# Mutating a minibinder against a Bradyrhizobium VbhA domain protein

The target is an antitoxin VbhA domain-containing protein from Bradyrhizobium.

Target sequence: MIGQEGQRPSSAHHYAERNLDNRIEQAKRRVEQGRRIIARQRKRIVDGSAAADLLETFEQSQTIFEEDLARLLRERDGR

Starting binder: EEEEEIEEEIEEIEEEIFNLKEMIEDIETAIEWAASASSGKHRKPLAKLPPQHFSYNERYERLKEELKEVEKEEEEEEEEEEQ

Modelled complex:
């Protein structure tokens, strides 16, 4: 018994769902990483070591990543 | 003392270099993830990826140029200390 990638007994029947799940996981990672980048940049601005203009760019990209995740989740759930 | 003043300036420059490098890494991460979203060949997001990818590259290049300028300033300060 090996609990590496998860608890799956193995399945080859749902390749299409696995592809969507992989894309959802990728989108989740982008959202999470973007949140950490934004938190670091906000701290730099508060500390006076960065200007605010780059934060706006990170936040715009974050909105796109969050919208992409939401769309993928709706696609999964709306089936 | 003059030596302490120069040493303090060098330390301030080194802090700026560290902060610039950390921001550059954050931008590189964002560029990598934005490129991954764009090359998702099975799905396109409802919203088209805007030119923020272009804006990242431009800001990235500016930060790299700023880093080089600050590193040059550090070298000049270190040469002045040798005098």
């Amino acid at each position: 018994m090996i609990g590496q990638e998860g608890q799956r007994p193995s399945s080859a029947h749902h390749y299409a769902e696995r592809n969507l799940d992989n894309r959802i996981e990728q989108a989740k990672r982008r959202v999470e990483q973007g949140r950490r980048i934004i938190a670091r940049q906000r701290k730099r601005i508060v500390d006076g070591s960065a200007a605010a203009d780059l934060l706006e760019t990170f936040e715009q990209s974050q909105t796109i990543f969050e919208e992409d995740l939401a769309r993928l989740l709706r696609e999964r759930d709306g089936r | 003392e003059e030596e302490e003043e120069i040493e303090e300036e060098i330390e301030e420059i080194e802090e700026e270099i560290f902060n610039l490098k950390e921001m550059i890494e954050d931008i590189e991460t964002a560029i990598e993830w934005a490129a991954s979203a764009s090359s998702g060949k099975h799905r396109k997001p409802l919203a088209k990826l805007p030119p923020q990818h272009f804006s990242y590259n431009e800001r990235y290049e500016r930060l790299k140029e700023e880093l080089k300028e600050v590193e040059k300033e550090e070298e000049e300060e270190e040469e002045e200390e040798e005098q």

All structures and outcomes here are computed predictions, untested by experiment.

## 1. E22I+L63I

The starting binder has no reliable pose, so its Glu22 and Leu63 have no assignable partners. Does E22I+L63I make it a weaker binder?

Yes, weaker by prediction. The variant also lacks a convincing pose, leaving no contacts to explain why.

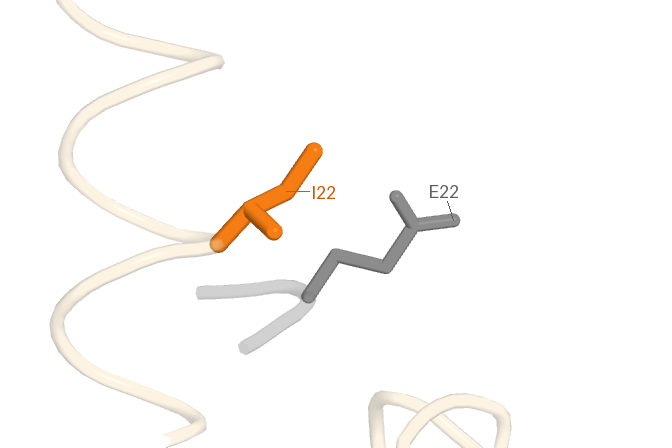
E22I, with the old binder overlaid on the new pose (old side chain gray, new orange, target residues blue, though none is near enough to draw here). Throughout, dashed lines are the polar contacts of just the one model drawn; the text counts only contacts that most of the models share.

## 2. K44E

Lys44, in the binder's second helix, likewise has no defined partner. Should K44E be considered a gain-of-binding variant?

Yes, the predicted gain is large, and it becomes the current lead. Glu44 forms a salt bridge with the target's Arg71, suggesting that the charge reversal turns repulsion into attraction.

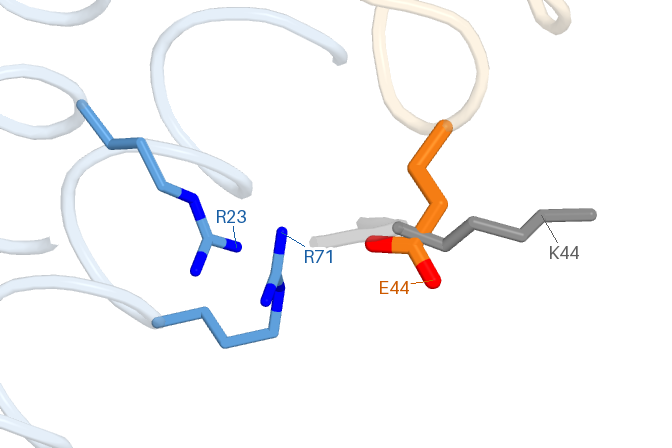
K44E with target Arg23 and Arg71.

## 3. W33N+Q52K+R59L

Binder Trp33 hydrogen-bonds to target Gln33 and rests on Gly34, Ile37 and Phe65. Binder Gln52 grazes target Thr57, while Arg59 pairs with target Asp53 and touches Leu54. How does W33N+Q52K+R59L fare against the current lead?

It fares far worse in the model, with no dependable pose. Giving up an aromatic ring and a salt bridge together may be too much.

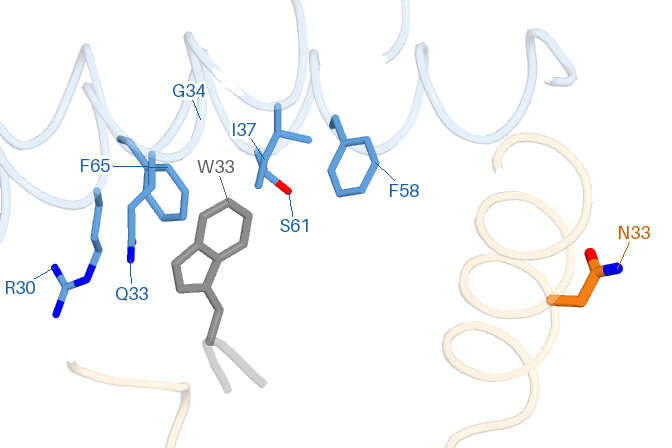
W33N overlaid on the earlier pose, with target residues including Gln33, Ile37 and Phe65.

## 4. M23Q+K48F+P50M

Binder Met23 lies against target Arg44, Lys48 against Ile64, and Pro50 against Thr57 and Gln60. Is M23Q+K48F+P50M a good or bad idea for binding?

A good one: predicted affinity rises, making this the current lead. The pose shifts. Gln23 hydrogen-bonds to target Gln41 and contacts Arg44 and Leu54, Phe48 meets target Gln60, and Met50 has no stable partner. Binder Ile27 also reaches target Phe58. The new fit may explain the gain, but no mutation can be credited alone.

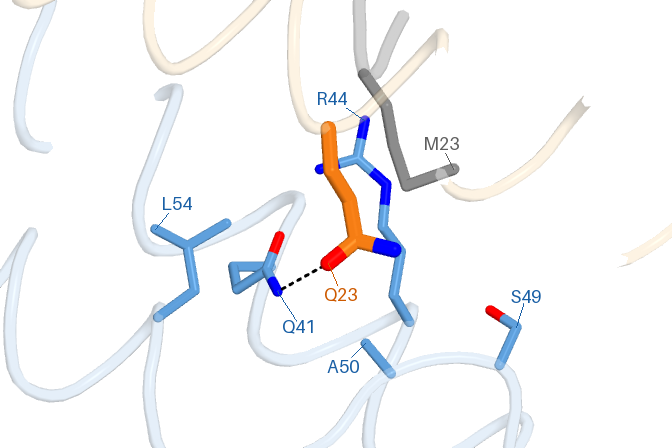
M23Q with target Gln41, Arg44 and Leu54.

## 5. I27L+A34F+Y56H

Binder Ile27 sits on target Leu54 and Phe58, and Ala34 on Phe65. Binder Tyr56 hydrogen-bonds to target Asp53 and touches Leu54. Would I27L+A34F+Y56H compromise the binder's hold?

Yes, the predicted hold loosens. Leu27 keeps both partners and Phe34 adds target Ser61 and Ile64, but His56 lacks the hydrogen bond, and binder Leu49 leaves target Phe58. These losses may outweigh the added packing.

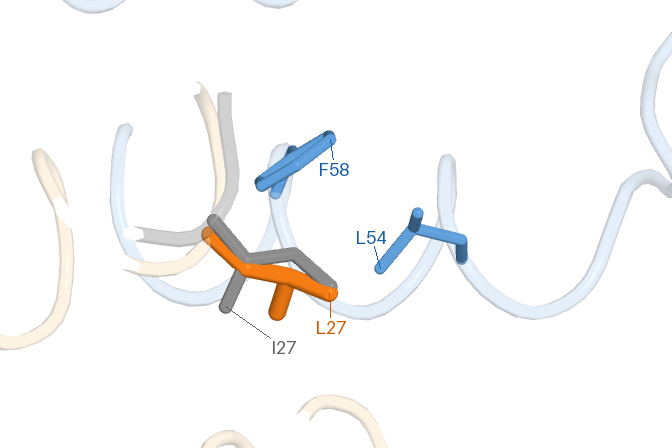
I27L with target Leu54 and Phe58.

## 6. I27V

Might I27V alone, trimming the side chain that covers target Leu54 and Phe58, weaken the binder?

No, it is predicted to be about equivalent. Val27 reaches both residues, so a smaller hydrophobic group seems sufficient. The current lead stays.

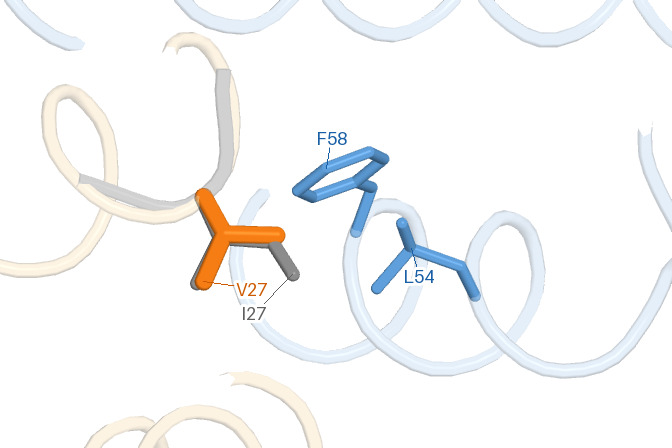
I27V with target Leu54 and Phe58.

## 7. E22Q+I27M+Y56L

Binder Glu22 only brushes target Arg44, Ile27 covers Leu54 and Phe58, and Tyr56 engages Asp53 and Leu54. Does E22Q+I27M+Y56L count as a gain of binding?

No, it loses predicted binding. Gln22 and Met27 keep the old contacts, but Leu56 cannot hydrogen-bond to target Asp53 and scarcely reaches Leu54. Both variants replacing Tyr56 lose ground, which implicates it without isolating it.

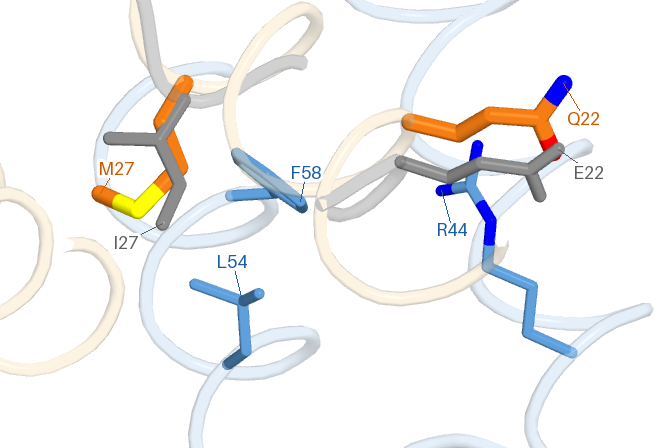
I27M and E22Q with target Arg44, Leu54 and Phe58.

## 8. A34S

Binder Ala34 leans on target Phe65. How does A34S compare with the current lead?

It fares about equally in the model and is not kept. Ser34 holds the same contact, and its hydroxyl apparently adds little.

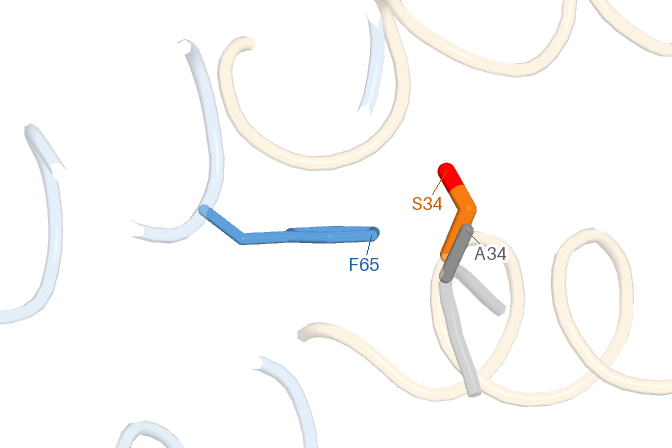
A34S with target Phe65.

## 9. D26E+T29S+A37T

Binder Asp26 forms salt bridges with target Arg40 and Arg44 and touches Ile37. Binder Thr29 meets target Gln33 and Ile37, and Ala37, in a loop, skims target Arg30. Is D26E+T29S+A37T a good idea?

Neither good nor bad: predicted binding holds steady, and the current lead stays. Glu26 retains both salt bridges, perhaps the essential feature, and reaches target Phe58. Ser29 merely grazes target Arg40, and Thr37 remains peripheral.

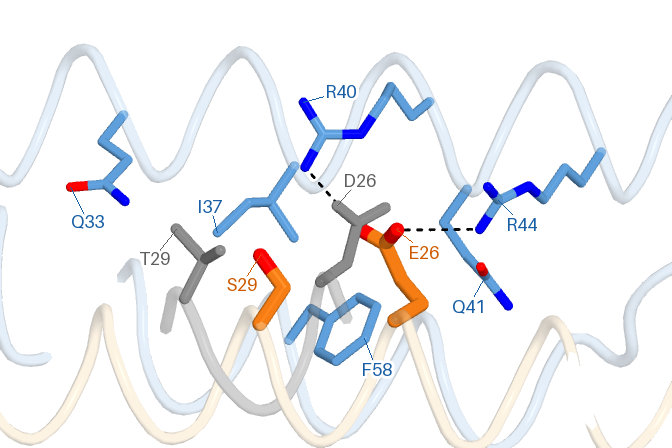
D26E and T29S with target residues including Ile37, Arg40 and Arg44.

## 10. L49K

Binder Leu49 nestles against target Thr57 and Phe58. Would L49K compromise the hold?

Yes, severely, by prediction, and no reliable pose remains. Burying a charge against this largely nonpolar patch is probably costly.

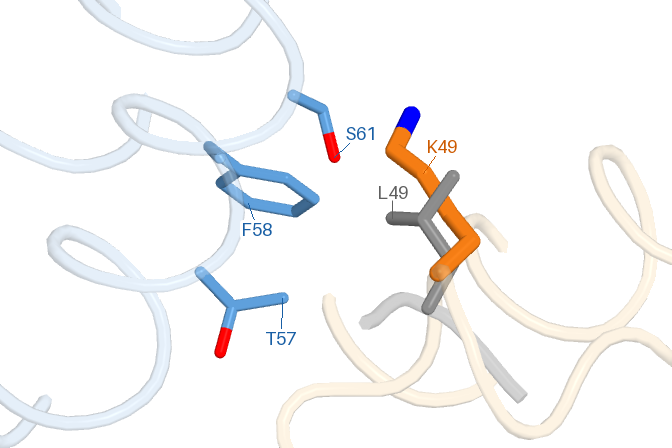
L49K overlaid on the earlier pose, with target Thr57, Phe58 and Ser61.

## 11. Q52H

Binder Gln52 touches target Leu54 and hydrogen-bonds to Thr57. Does Q52H make a weaker binder?

Not weaker, just equivalent in the model, so Gln52 stays. His52 preserves those interactions and adds contact with target Asp53, so its polar ring seems a fair substitute for the amide.

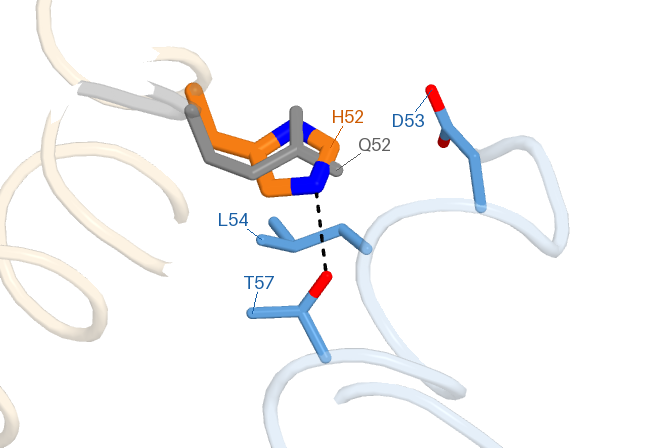
Q52H with target Asp53, Leu54 and Thr57.

## 12. Q23L+E44G+F48W

Binder Gln23 hydrogen-bonds to target Gln41, Glu44 now only skims Ile64, and Phe48 rests on Gln60. Is Q23L+E44G+F48W a gain-of-binding variant?

No, the predicted loss is large. Leu23 keeps target Arg44 and Leu54 but loses Gln41, Gly44 has no lasting contact, and Trp48 adds target Thr57. The missing hydrogen bond and a helix-loosening glycine could both contribute.

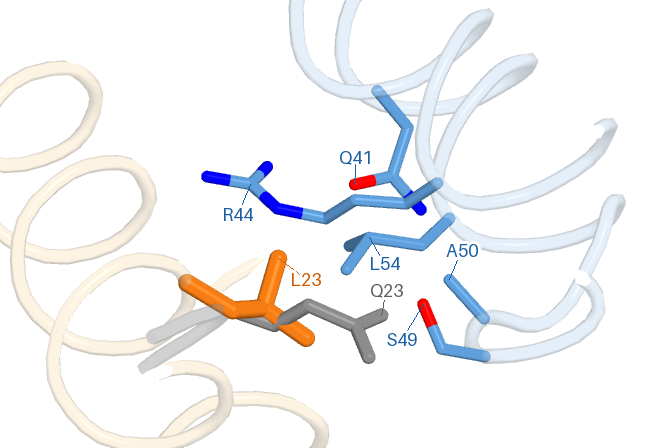
Q23L with target Gln41, Arg44 and Leu54.

## 13. N19I+A30F

In the binder's first helix, Asn19 hardly reaches target Ser49, and Ala30 hardly reaches Ile37 and Phe58. How does N19I+A30F fare?

It fares better in the model and becomes the current lead. Phe30 fits against target Ile37, Phe58, Ser61 and Phe65, while Ile19 only brushes Arg44 and Ser49. Filling a hydrophobic gap is the likeliest reason, though neither mutation is tried alone.

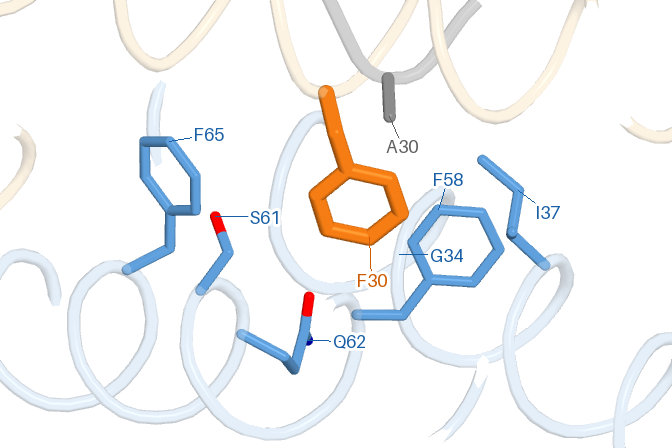
A30F with target residues including Ile37, Phe58 and Phe65.

## 14. W33N+A34L+V70H

Binder Trp33 spans target Arg30, Gln33, Gly34 and Phe65, Ala34 grazes Phe65, and Val70 has no steady partner. Is W33N+A34L+V70H good or bad for binding?

Neither, really: predicted binding is level, and the current lead stays. Asn33 hydrogen-bonds to target Gln33 and still touches Arg30 and Phe65. Leu34 meets target Ser61, Ile64 and Phe65, possibly offsetting the lost ring. His70 makes no stable contact.

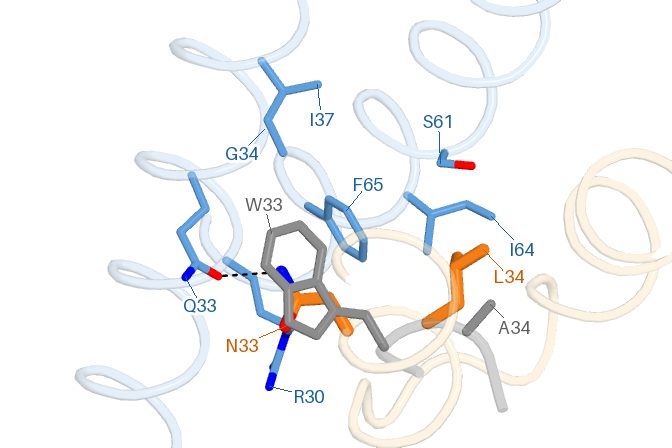
W33N and A34L with target residues including Gln33, Ile64 and Phe65.

## 15. I19R

Binder Ile19 lies at the fringe, by target Arg44 and Ser49. Would I19R loosen the hold?

Yes, it is predicted to. Arg19 only grazes target Ser49, and binder Gln23 loses packing against target Gln41 and Leu54. Repulsion from the target's Arg44 may unsettle this end.

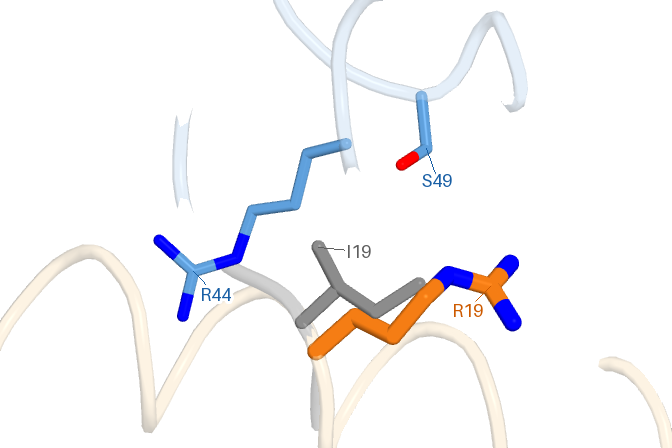
I19R with target Arg44 and Ser49.

## 16. E22I+F30L+E44A

Binder Glu22 now forms a salt bridge with target Arg44, Phe30 fills the space by Ile37, Phe58, Ser61 and Phe65, and Glu44 has no steady partner. Does E22I+F30L+E44A weaken the binder?

Yes, by prediction. Ile22 forfeits the salt bridge, Leu30 reaches only target Ile37 and Phe58, and Ala44 just skims Ile64. Lost charge pairing and thinner packing are both plausible causes.

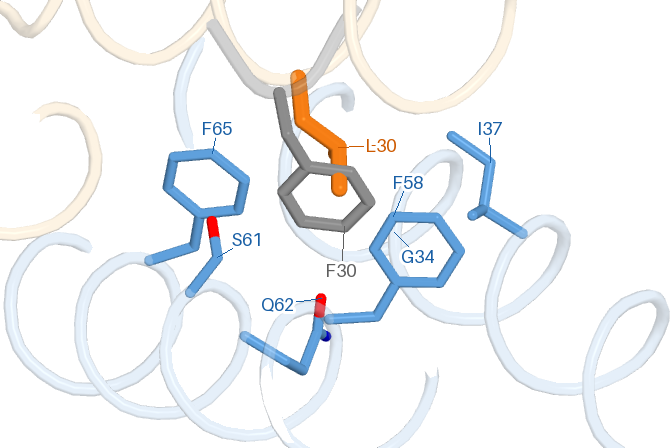
F30L with target residues including Ile37, Phe58 and Phe65.

## 17. I27L+W33R+Q52T

Binder Ile27 covers target Leu54 and Phe58, and Trp33 stretches from Arg30 to Phe65. Binder Gln52 hydrogen-bonds to target Thr57 and the Asp53 backbone. Should I27L+W33R+Q52T count as a gain?

No, predicted binding falls. Leu27 keeps its partners, and Arg33 hydrogen-bonds to target Gln33 but brings positive charge beside Arg30. The shorter Thr52 loses both hydrogen bonds, and binder Leu49 leaves target Phe58. Any of these changes may contribute.

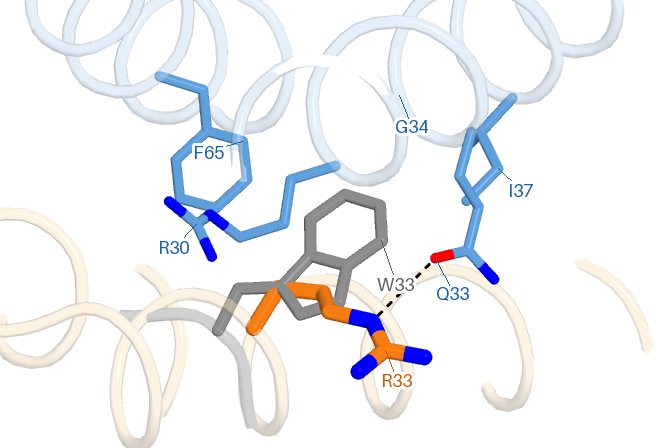
W33R with target residues including Arg30, Gln33 and Phe65.

## What the target wants

The best design is variant 13, which carries N19I+M23Q+A30F+K44E+K48F+P50M. It has a confidently modelled interface and is predicted to bind far better than the start.

Final binder: EEEEEIEEEIEEIEEEIFILKEQIEDIETFIEWAASASSGKHREPLAFLMPQHFSYNERYERLKEELKEVEKEEEEEEEEEEQ

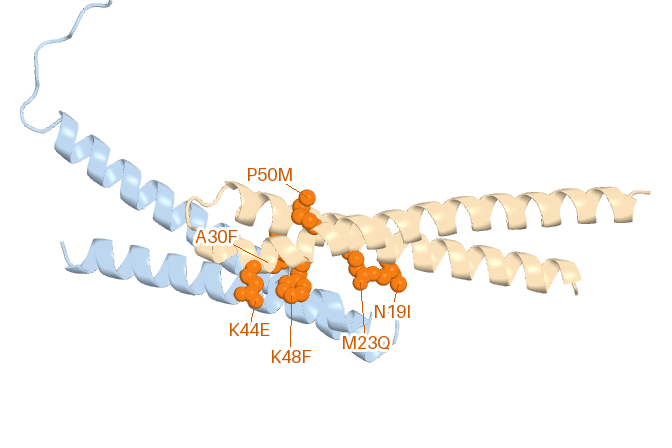
The final complex, with the target pale blue, the binder pale orange and side chains changed from the start as orange spheres.

The predictions favor hydrophobic cover for the target's Ile37, Leu54, Phe58 and Phe65: a large aromatic at binder position 30, isoleucine or valine at 27, and leucine at 49. Binder Trp33 adds packing but seems replaceable in some settings, and His42 and Pro45 cover target Ile64.

Around this core, they favor acidic residues at binder positions 22 and 26, facing target Arg40 and Arg44. They also favor hydrogen bonds from binder Gln23 to target Gln41, from glutamine or histidine at 52 to Thr57, and from Tyr56 to Asp53. Glutamate at binder position 44 is preferred to lysine, although its early salt bridge does not persist.

The clearest things to avoid are lysine at binder positions 44 and 49 and arginine at 19. Removing the polar contacts at 22, 23, 52 or 56 also looks unfavorable, though that evidence comes only from combined mutations.